Side-chain replacements in a minibinder against a Fodinibius VapC toxin

The target, a VapC family toxin of a type II toxin-antitoxin system: MSNYVIDASVALKWFIWEEGTEEAHQLLDQLNFFWVPDLFLTEIDAILTKKVRRGELEVSDAFQKRKVFRQLPYKIIPFEEISEFAFHLSTAFPVTFFDATYLAVAVDYEAIFYTADKRLVKGMVDSPFEENIGGLNY

The starting binder, 64 residues long: MSASFFRKMSDEELSEYLEFAFMFIKIVEELLEAQGGDDPVLIQALSFLERSFEAAVEEMERRQ

Modelled complex:
Amino acid sequence: MSNYVIDASVALKWFIWEEGTEEAHQLLDQLNFFWVPDLFLTEIDAILTKKVRRGELEVSDAFQKRKVFRQLPYKIIPFEEISEFAFHLSTAFPVTFFDATYLAVAVDYEAIFYTADKRLVKGMVDSPFEENIGGLNY
Amino acid sequence: MSASFFRKMSDEELSEYLEFAFMFIKIVEELLEAQGGDDPVLIQALSFLERSFEAAVEEMERRQ
Repeated sequence: MSNYVIDASVALKWFIWEEGTEEAHQLLDQLNFFWVPDLFLTEIDAILTKKVRRGELEVSDAFQKRKVFRQLPYKIIPFEEISEFAFHLSTAFPVTFFDATYLAVAVDYEAIFYTADKRLVKGMVDSPFEENIGGLNY
Repeated sequence: MSASFFRKMSDEELSEYLEFAFMFIKIVEELLEAQGGDDPVLIQALSFLERSFEAAVEEMERRQ
């Protein structure tokens, strides 16, 4: 049974309507335990504050959703545990360091890094880590 | 998820899944209530979570 590592932008689609929300909700029907690097919470805050600045989300609603992401029953993997591996992944493959932290967690925990980034998924075809990454398709 | 997916789980795995899913559902229910109980995005998220949880409960009950 495969577990998940979930991209911050994918997780936000669960609670805020965006293109891809329908597909992200389908993950909840298949959801098992999931892990995230500590970068996840930083990215959540960055996205929520950006939506408030754009007038897409009221500040009180953003704060309520922020509290939810801190309470969800995922496991946070400390940066120290995966940082060297993420560094090697990002230098050896065409992945950003941020994406490499998610991929590193997925490889270490034999999980699937679920992302909306189609270029990243396609770029990992035929790599040793192809089975550790999957696409949110929309 | 269908009940067939949960049928492959050990008793321990199924129990752990039920606890995880229950906690996730309660947290989203609290968010929905805090936002007035009528947010269609949250209602849909809950329906997917509850469908999966129900299938797992059905499998647990089948084993008894």

The site on the target combines nonpolar residues (W14, F15, L28, L31, F33, F34, V68, L72, P73) with polar ones (H25, D29, N32, Q64, Q71). The binder faces it mainly with its second and third helices. All structures and binding effects described here are computed, and none is measured. Each candidate is made from and compared with the template, the leading design at that point. Replacements always refer to the binder.

1. Q: What do M1->P and I27->V do to the starting design? A: Predicted binding is stronger, and this candidate becomes the template. In the opening loop, P1 still touches target D29 but lacks the hydrogen bonds that methionine's backbone made there. On helix 2, the shorter V27 keeps target V68 and Q71 and lets go of L72. Binder Y17 gains target N32, while binder R51 loses its salt bridge to target D29. These mostly lost contacts do not explain the gain.

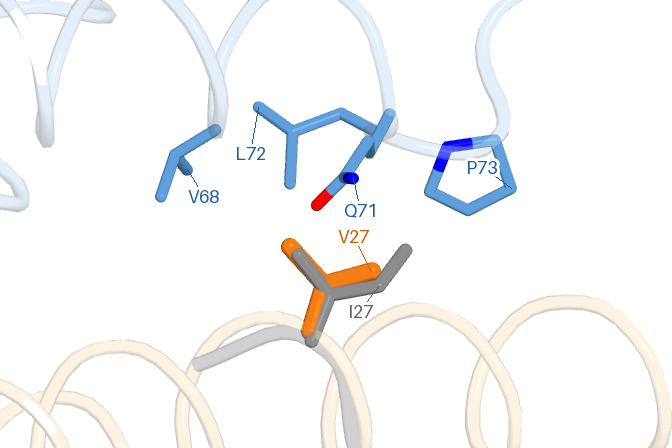
I27->V beside target V68, Q71, L72 and P73, with the old side chain gray, the new one orange and target residues blue. Here and below, any dashes link polar atoms that lie close in one sampled model; the text counts only contacts that most of the models share.

2. Q: How does the template respond to F24->H and F48->Y? A: Predicted binding is far weaker, and the pair is discarded. The candidate has no reliable bound arrangement. In the template, F24 on helix 2 lies among target W14, F15, L28, L31, L72 and P73. A polar histidine probably suits this greasy pocket poorly, though the tyrosine on helix 3 may contribute.

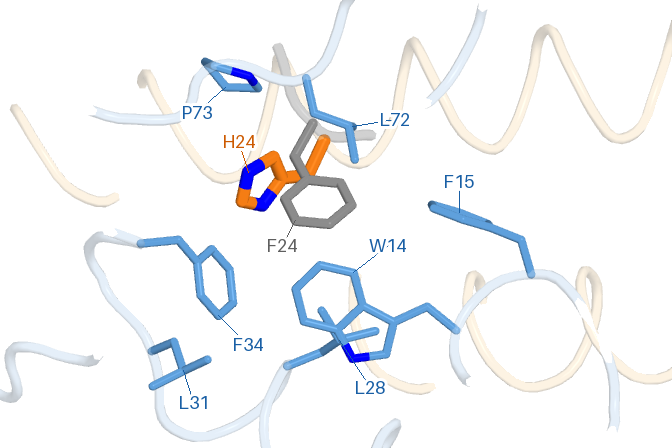
F24->H with target W14, F15, L28, L31, F34, L72 and P73.

3. Q: What follows from V28->F and E30->D, both on helix 2? A: The modelled interface deteriorates, so the template stays. Valine touches only target F15, whereas phenylalanine also reaches W14 and L72. The shorter D30 loses a marginal contact with target Q71. The ring may crowd a space suited to valine, so extra contact need not mean a better fit.

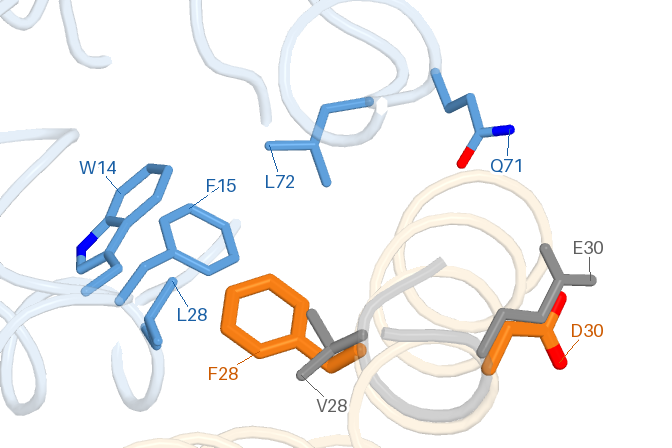
V28->F and E30->D near target W14, F15, L28, Q71 and L72.

4. Q: What is the effect of M23->S with E50->R? A: The candidate is predicted to bind more tightly and becomes the template. Serine on helix 2 still touches target P73, and position 50 on helix 3 makes no lasting contact with either side chain. Binder R51 regains its salt bridge to target D29. Swapping a nearby negative charge for a positive one might favor that pairing, but neither replacement is tested alone.

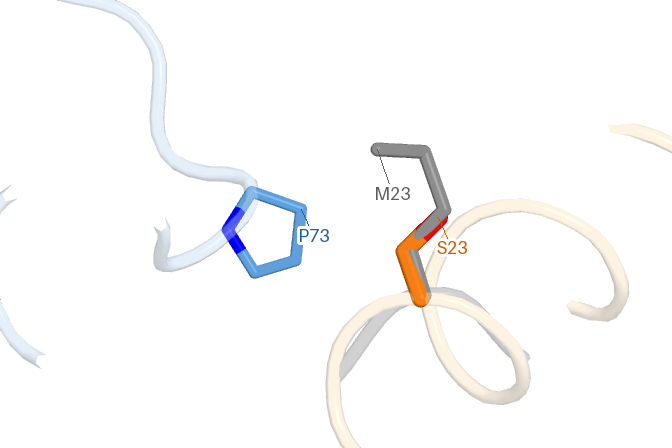
M23->S next to target P73.

5. Q: How do F20->Y and V28->A fare? A: The modelled interaction gets much weaker, and neither is kept. F20 on helix 2 spans target L31, N32, F33, F34 and P73, but tyrosine holds only F33 and P73. Alanine only grazes target F15. The added hydroxyl may displace the ring while the smaller residue leaves a gap. Together with the V28->F candidate, this suggests that valine is about the size position 28 needs.

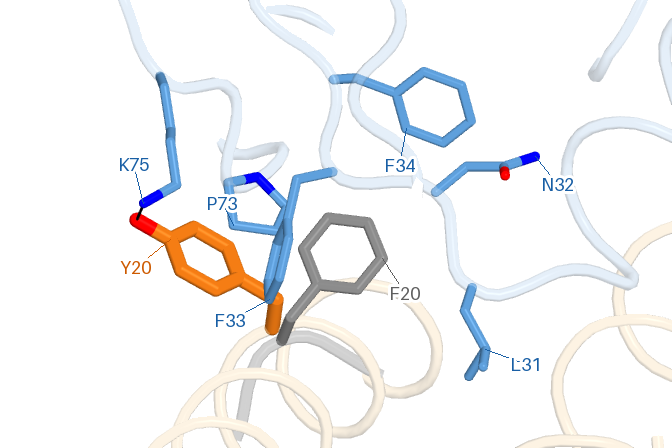
F20->Y with target L31, N32, F33, F34, P73 and K75.

6. Q: What happens with P1->H, V41->I, R51->K and S52->Y? A: The set is predicted to be deleterious and is dropped. H1 leaves target D29. On helix 3, I41 touches target F15 and W17 just as valine does, and K51 preserves the salt bridge to target D29. Y52 stays against that aspartate but loses serine's hydrogen bond to its backbone, one plausible cost among these changes.

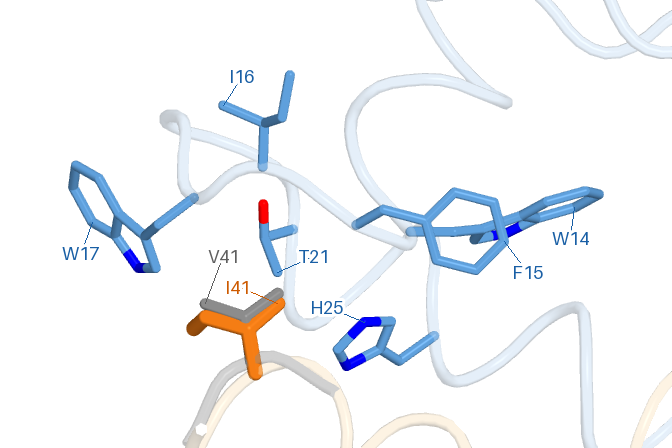
V41->I among target W14, F15, I16, W17, T21 and H25.

7. Q: What do L31->Q and Q44->N change? A: They are predicted to be neutral, and the template is retained. On helix 2, Q31 keeps leucine's contacts with target Q64 and V68 and adds a hydrogen bond to Q64, while binder Q35 shifts its bond from target Q64 to K65. N44 on helix 3 still bonds to target H25. Both positions appear to accept an amide, with polar contacts merely rearranged.

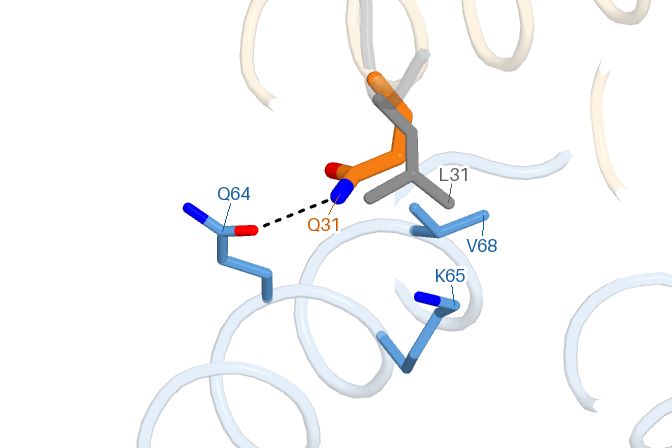
L31->Q beside target Q64, K65 and V68.

8. Q: What comes of P1->L, E13->Q, L31->W and L42->A? A: This candidate is predicted to bind more weakly and is set aside. L1 still touches target D29 and A42 still touches target F15, but Q13 loses target M1. The tryptophan adds target K65 and a hydrogen bond to the Q64 backbone. Meanwhile binder F24 loses target F15, and binder V27 loses target V68. The large ring may win its contacts at the expense of others along helix 2.

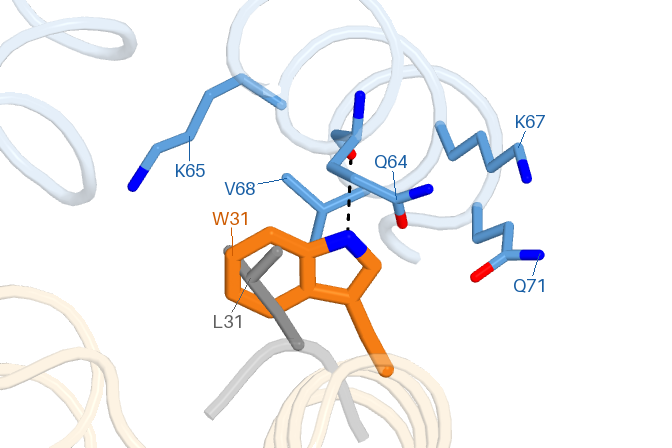
L31->W with target Q64, K65, K67, V68 and Q71.

9. Q: How does the pair F20->L and V41->L perform? A: The modelled interface deteriorates sharply, leaving the template in place. L20 no longer reaches target N32 or F34. L41 extends beyond target F15 and W17 to I16, T21 and H25, while binder F24 loses target F15. Leucine may be a poor substitute for the flat ring at 20, too long at 41, or both.

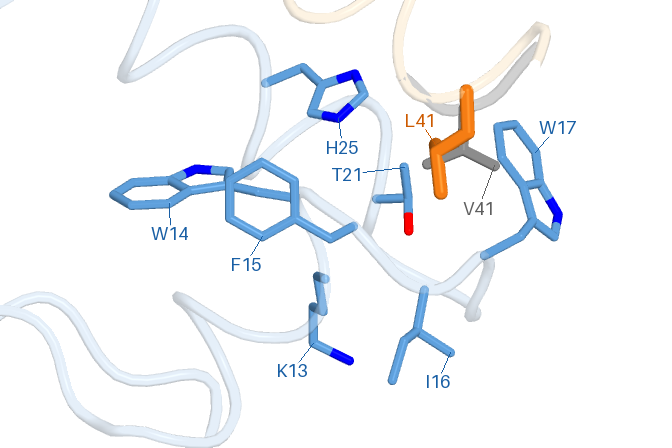
V41->L among target K13, W14, F15, I16, W17, T21 and H25.

10. Q: What results from M9->F, L42->M, F48->N and R51->S? A: Predicted binding is much weaker, and none is carried forward. F9, in a loop, gains target M1, and M42 adds target K65. On helix 3, however, asparagine only brushes the target H25 to D29 stretch that F48 covers, and S51 gives up the salt bridge. Binder Q44 also loses its bond to target H25. Loosening several contacts with one target helix at once is a likely cause.

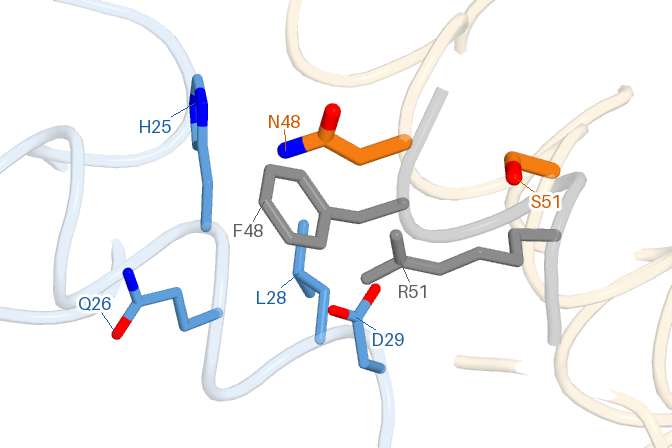
F48->N and R51->S facing target H25, Q26, L28 and D29.

11. Q: What about M9->E with F48->H? A: Predicted binding is essentially unchanged, so the template stands. E9 forms a hydrogen bond to the backbone of target M1. H48 keeps phenylalanine's contacts with target H25, Q26 and D29, and adds hydrogen bonds to the H25 backbone and to D29. This polar surface seems to tolerate a polar ring, though new bonds may only repay the cost of shedding water.

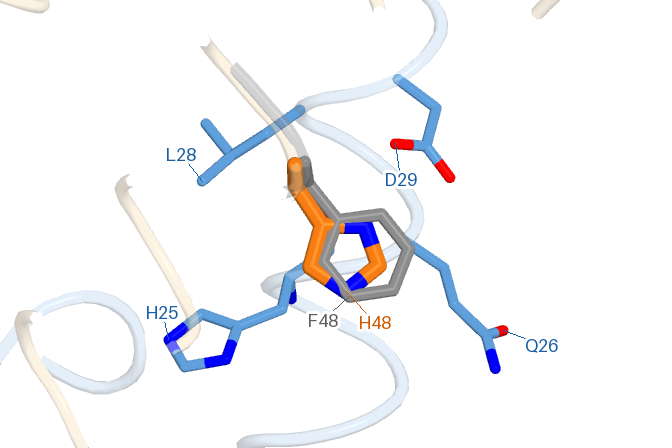
F48->H against target H25, Q26, L28 and D29.

12. Q: What do F5->E, Q44->D, E54->D and M60->R produce? A: The modelled interface improves, making this the new template. Only position 44 steadily engages the target, and aspartate keeps glutamine's hydrogen bond to target H25. E5 on helix 1, and D54 and R60 on helix 3, stay clear, as do the residues they replace. Charged groups may suit such positions better than phenylalanine and methionine, but the contacts offer no clear explanation.

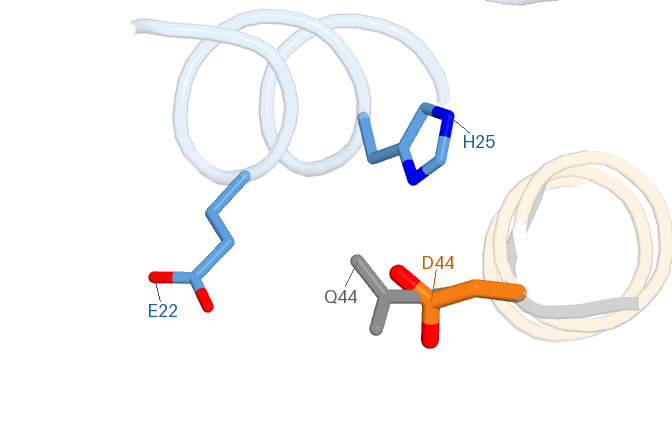
Q44->D near target E22 and H25.

13. Q: Where do K26->R, Q35->S, L42->I and F48->S lead? A: The modelled interaction gets stronger, and all four enter the template. Position 26 remains away from the target, S35 gives up a hydrogen bond to target Q64, and I42 only skims target F15. S48 trades the ring's broad contact for a hydrogen bond to the target H25 backbone, while binder D44 leaves that histidine. A compact donor may fit well here, although its share of the gain is unknown.

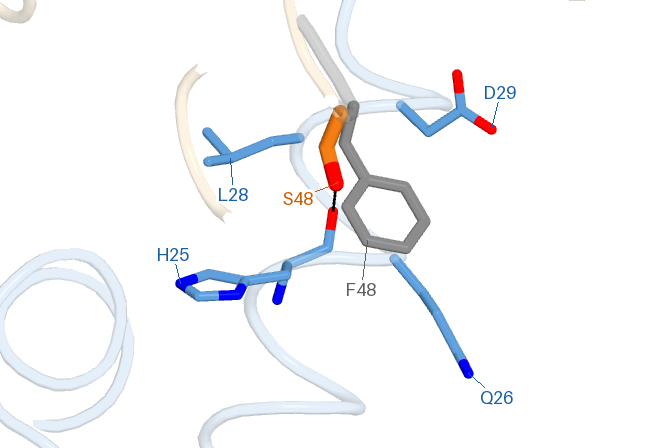
F48->S alongside target H25, Q26, L28 and D29.

14. Q: How do P1->E, E5->F, E13->R and S48->A compare with the template? A: Predicted binding is weaker, and they are not adopted. E1 loses proline's contact with target Q30. F5 gains target M1 and N32, and R13 bonds to target N3 and touches F33. Alanine rests against target L28 and D29 but has no hydroxyl, and the bond to the H25 backbone disappears. The peripheral gains apparently fail to offset the losses.

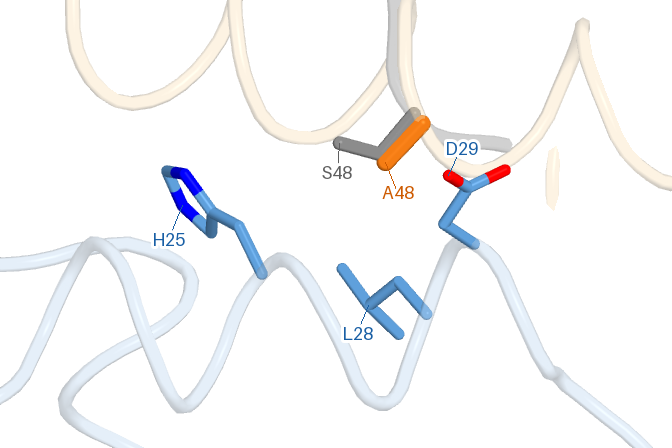
S48->A with target H25, L28 and D29.

15. Q: What is the result of E13->L, E16->Y, F20->V and A45->W? A: The set is predicted to be strongly deleterious and is rejected. No dependable complex emerges. In the template, E13 and E16 on helix 2 have little or no target contact, so suspicion falls on the other two. Valine removes the ring that spans target L31 to F34, and tryptophan puts great bulk where alanine on helix 3 sits against target H25.

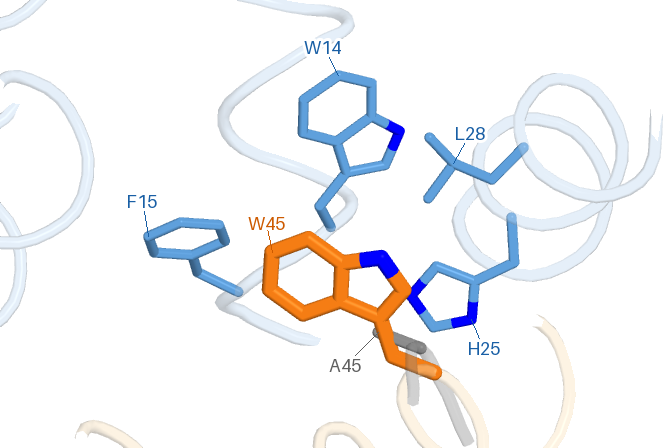
A45->W near target W14, F15, H25 and L28.

16. Q: What do F24->Y and R51->F do together? A: The candidate is predicted to bind far more weakly, and the template remains. Y24 keeps target L72 and P73 and picks up L31, but loses W14 and L28. F51 cannot form a salt bridge and hardly meets target D29. A hydroxyl in the nonpolar pocket and a missing charge pair could each be costly.

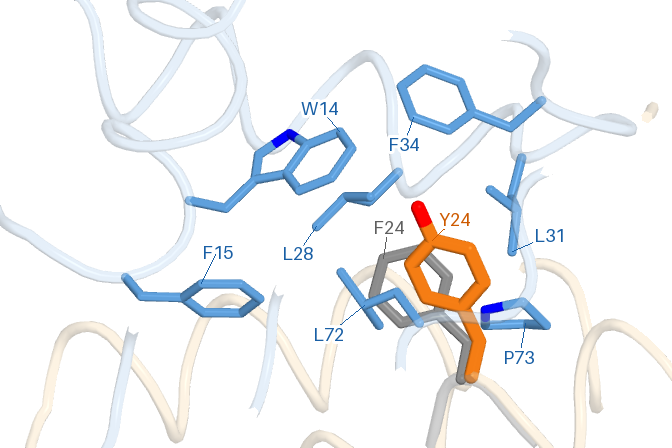
F24->Y with target W14, F15, L28, L31, F34, L72 and P73.

17. Q: And if F24->Y is paired with V41->F? A: Predicted binding is drastically weaker, so both are abandoned. The binder's placement is too uncertain to read new contacts. R51 is intact this time, which adds to the case against tyrosine at 24. Yet phenylalanine could also overfill valine's niche against target F15, I16 and W17.

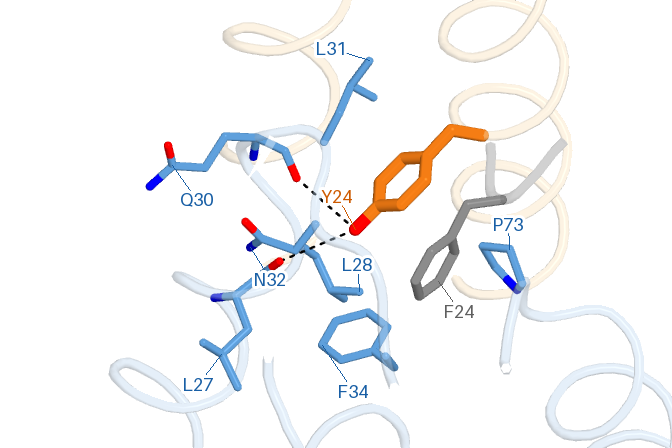
F24->Y shown with target L27, L28, Q30, L31, N32, F34 and P73.

18. Q: How do F24->A and L49->H affect the interface? A: The modelled interaction gets far weaker, and the template is kept. The candidate settles into no trustworthy position on the target. In the template, F24 and helix 3 residue L49 both touch target L28. Removing the ring and making its neighbor polar probably dismantles this shared hydrophobic contact.

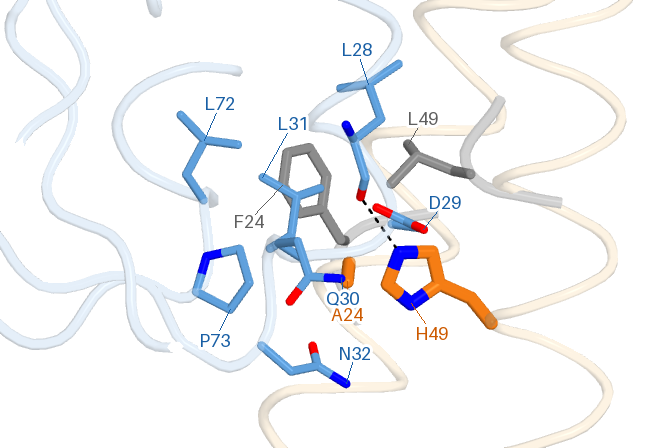
F24->A and L49->H with target L28, D29, Q30, L31, N32, L72 and P73.

The best design overall is candidate 13, which accumulates the replacements of candidates 1, 4, 12 and 13. Its modelled interface is confident, and its predicted binding is far stronger than that of the starting design.

Its sequence: PSASEFRKMSDEELSEYLEFAFSFIRVVEELLEASGGDDPVIIDALSSLRRSFDAAVEERERRQ

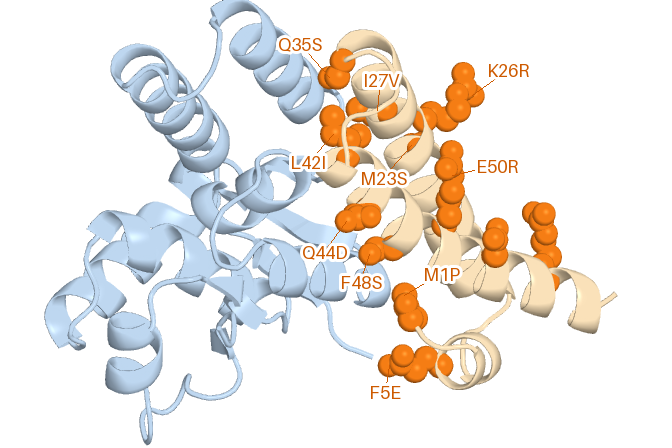
The whole final complex, with the target pale blue, the binder pale orange and side chains that differ from the start as orange spheres.

For this target, the predictions favor two phenylalanines on binder helix 2: F20 across target L31 to F34 and P73, and F24 against target W14, L28, L72 and P73. Every candidate that alters either, even to tyrosine, is predicted to bind far more weakly, although each carries other replacements too.

Around these rings, they favor modest nonpolar side chains on the binder: V27 by target V68, V28 and V41 by target F15, A45 by target H25 and L49 by target L28. Along the polar edge, they favor binder S48 bonding to the target H25 backbone, with R51 and S52 engaging target D29. Binder positions 23, 31, 35 and 44 appear more forgiving and accept polar residues.

The predictions argue against added bulk at binder positions 28, 31, 41 and 45, against shrinking 28, and against polar groups at 20 and 24. They also give no reason to chase extra contacts, since several candidates gain them and fare no better.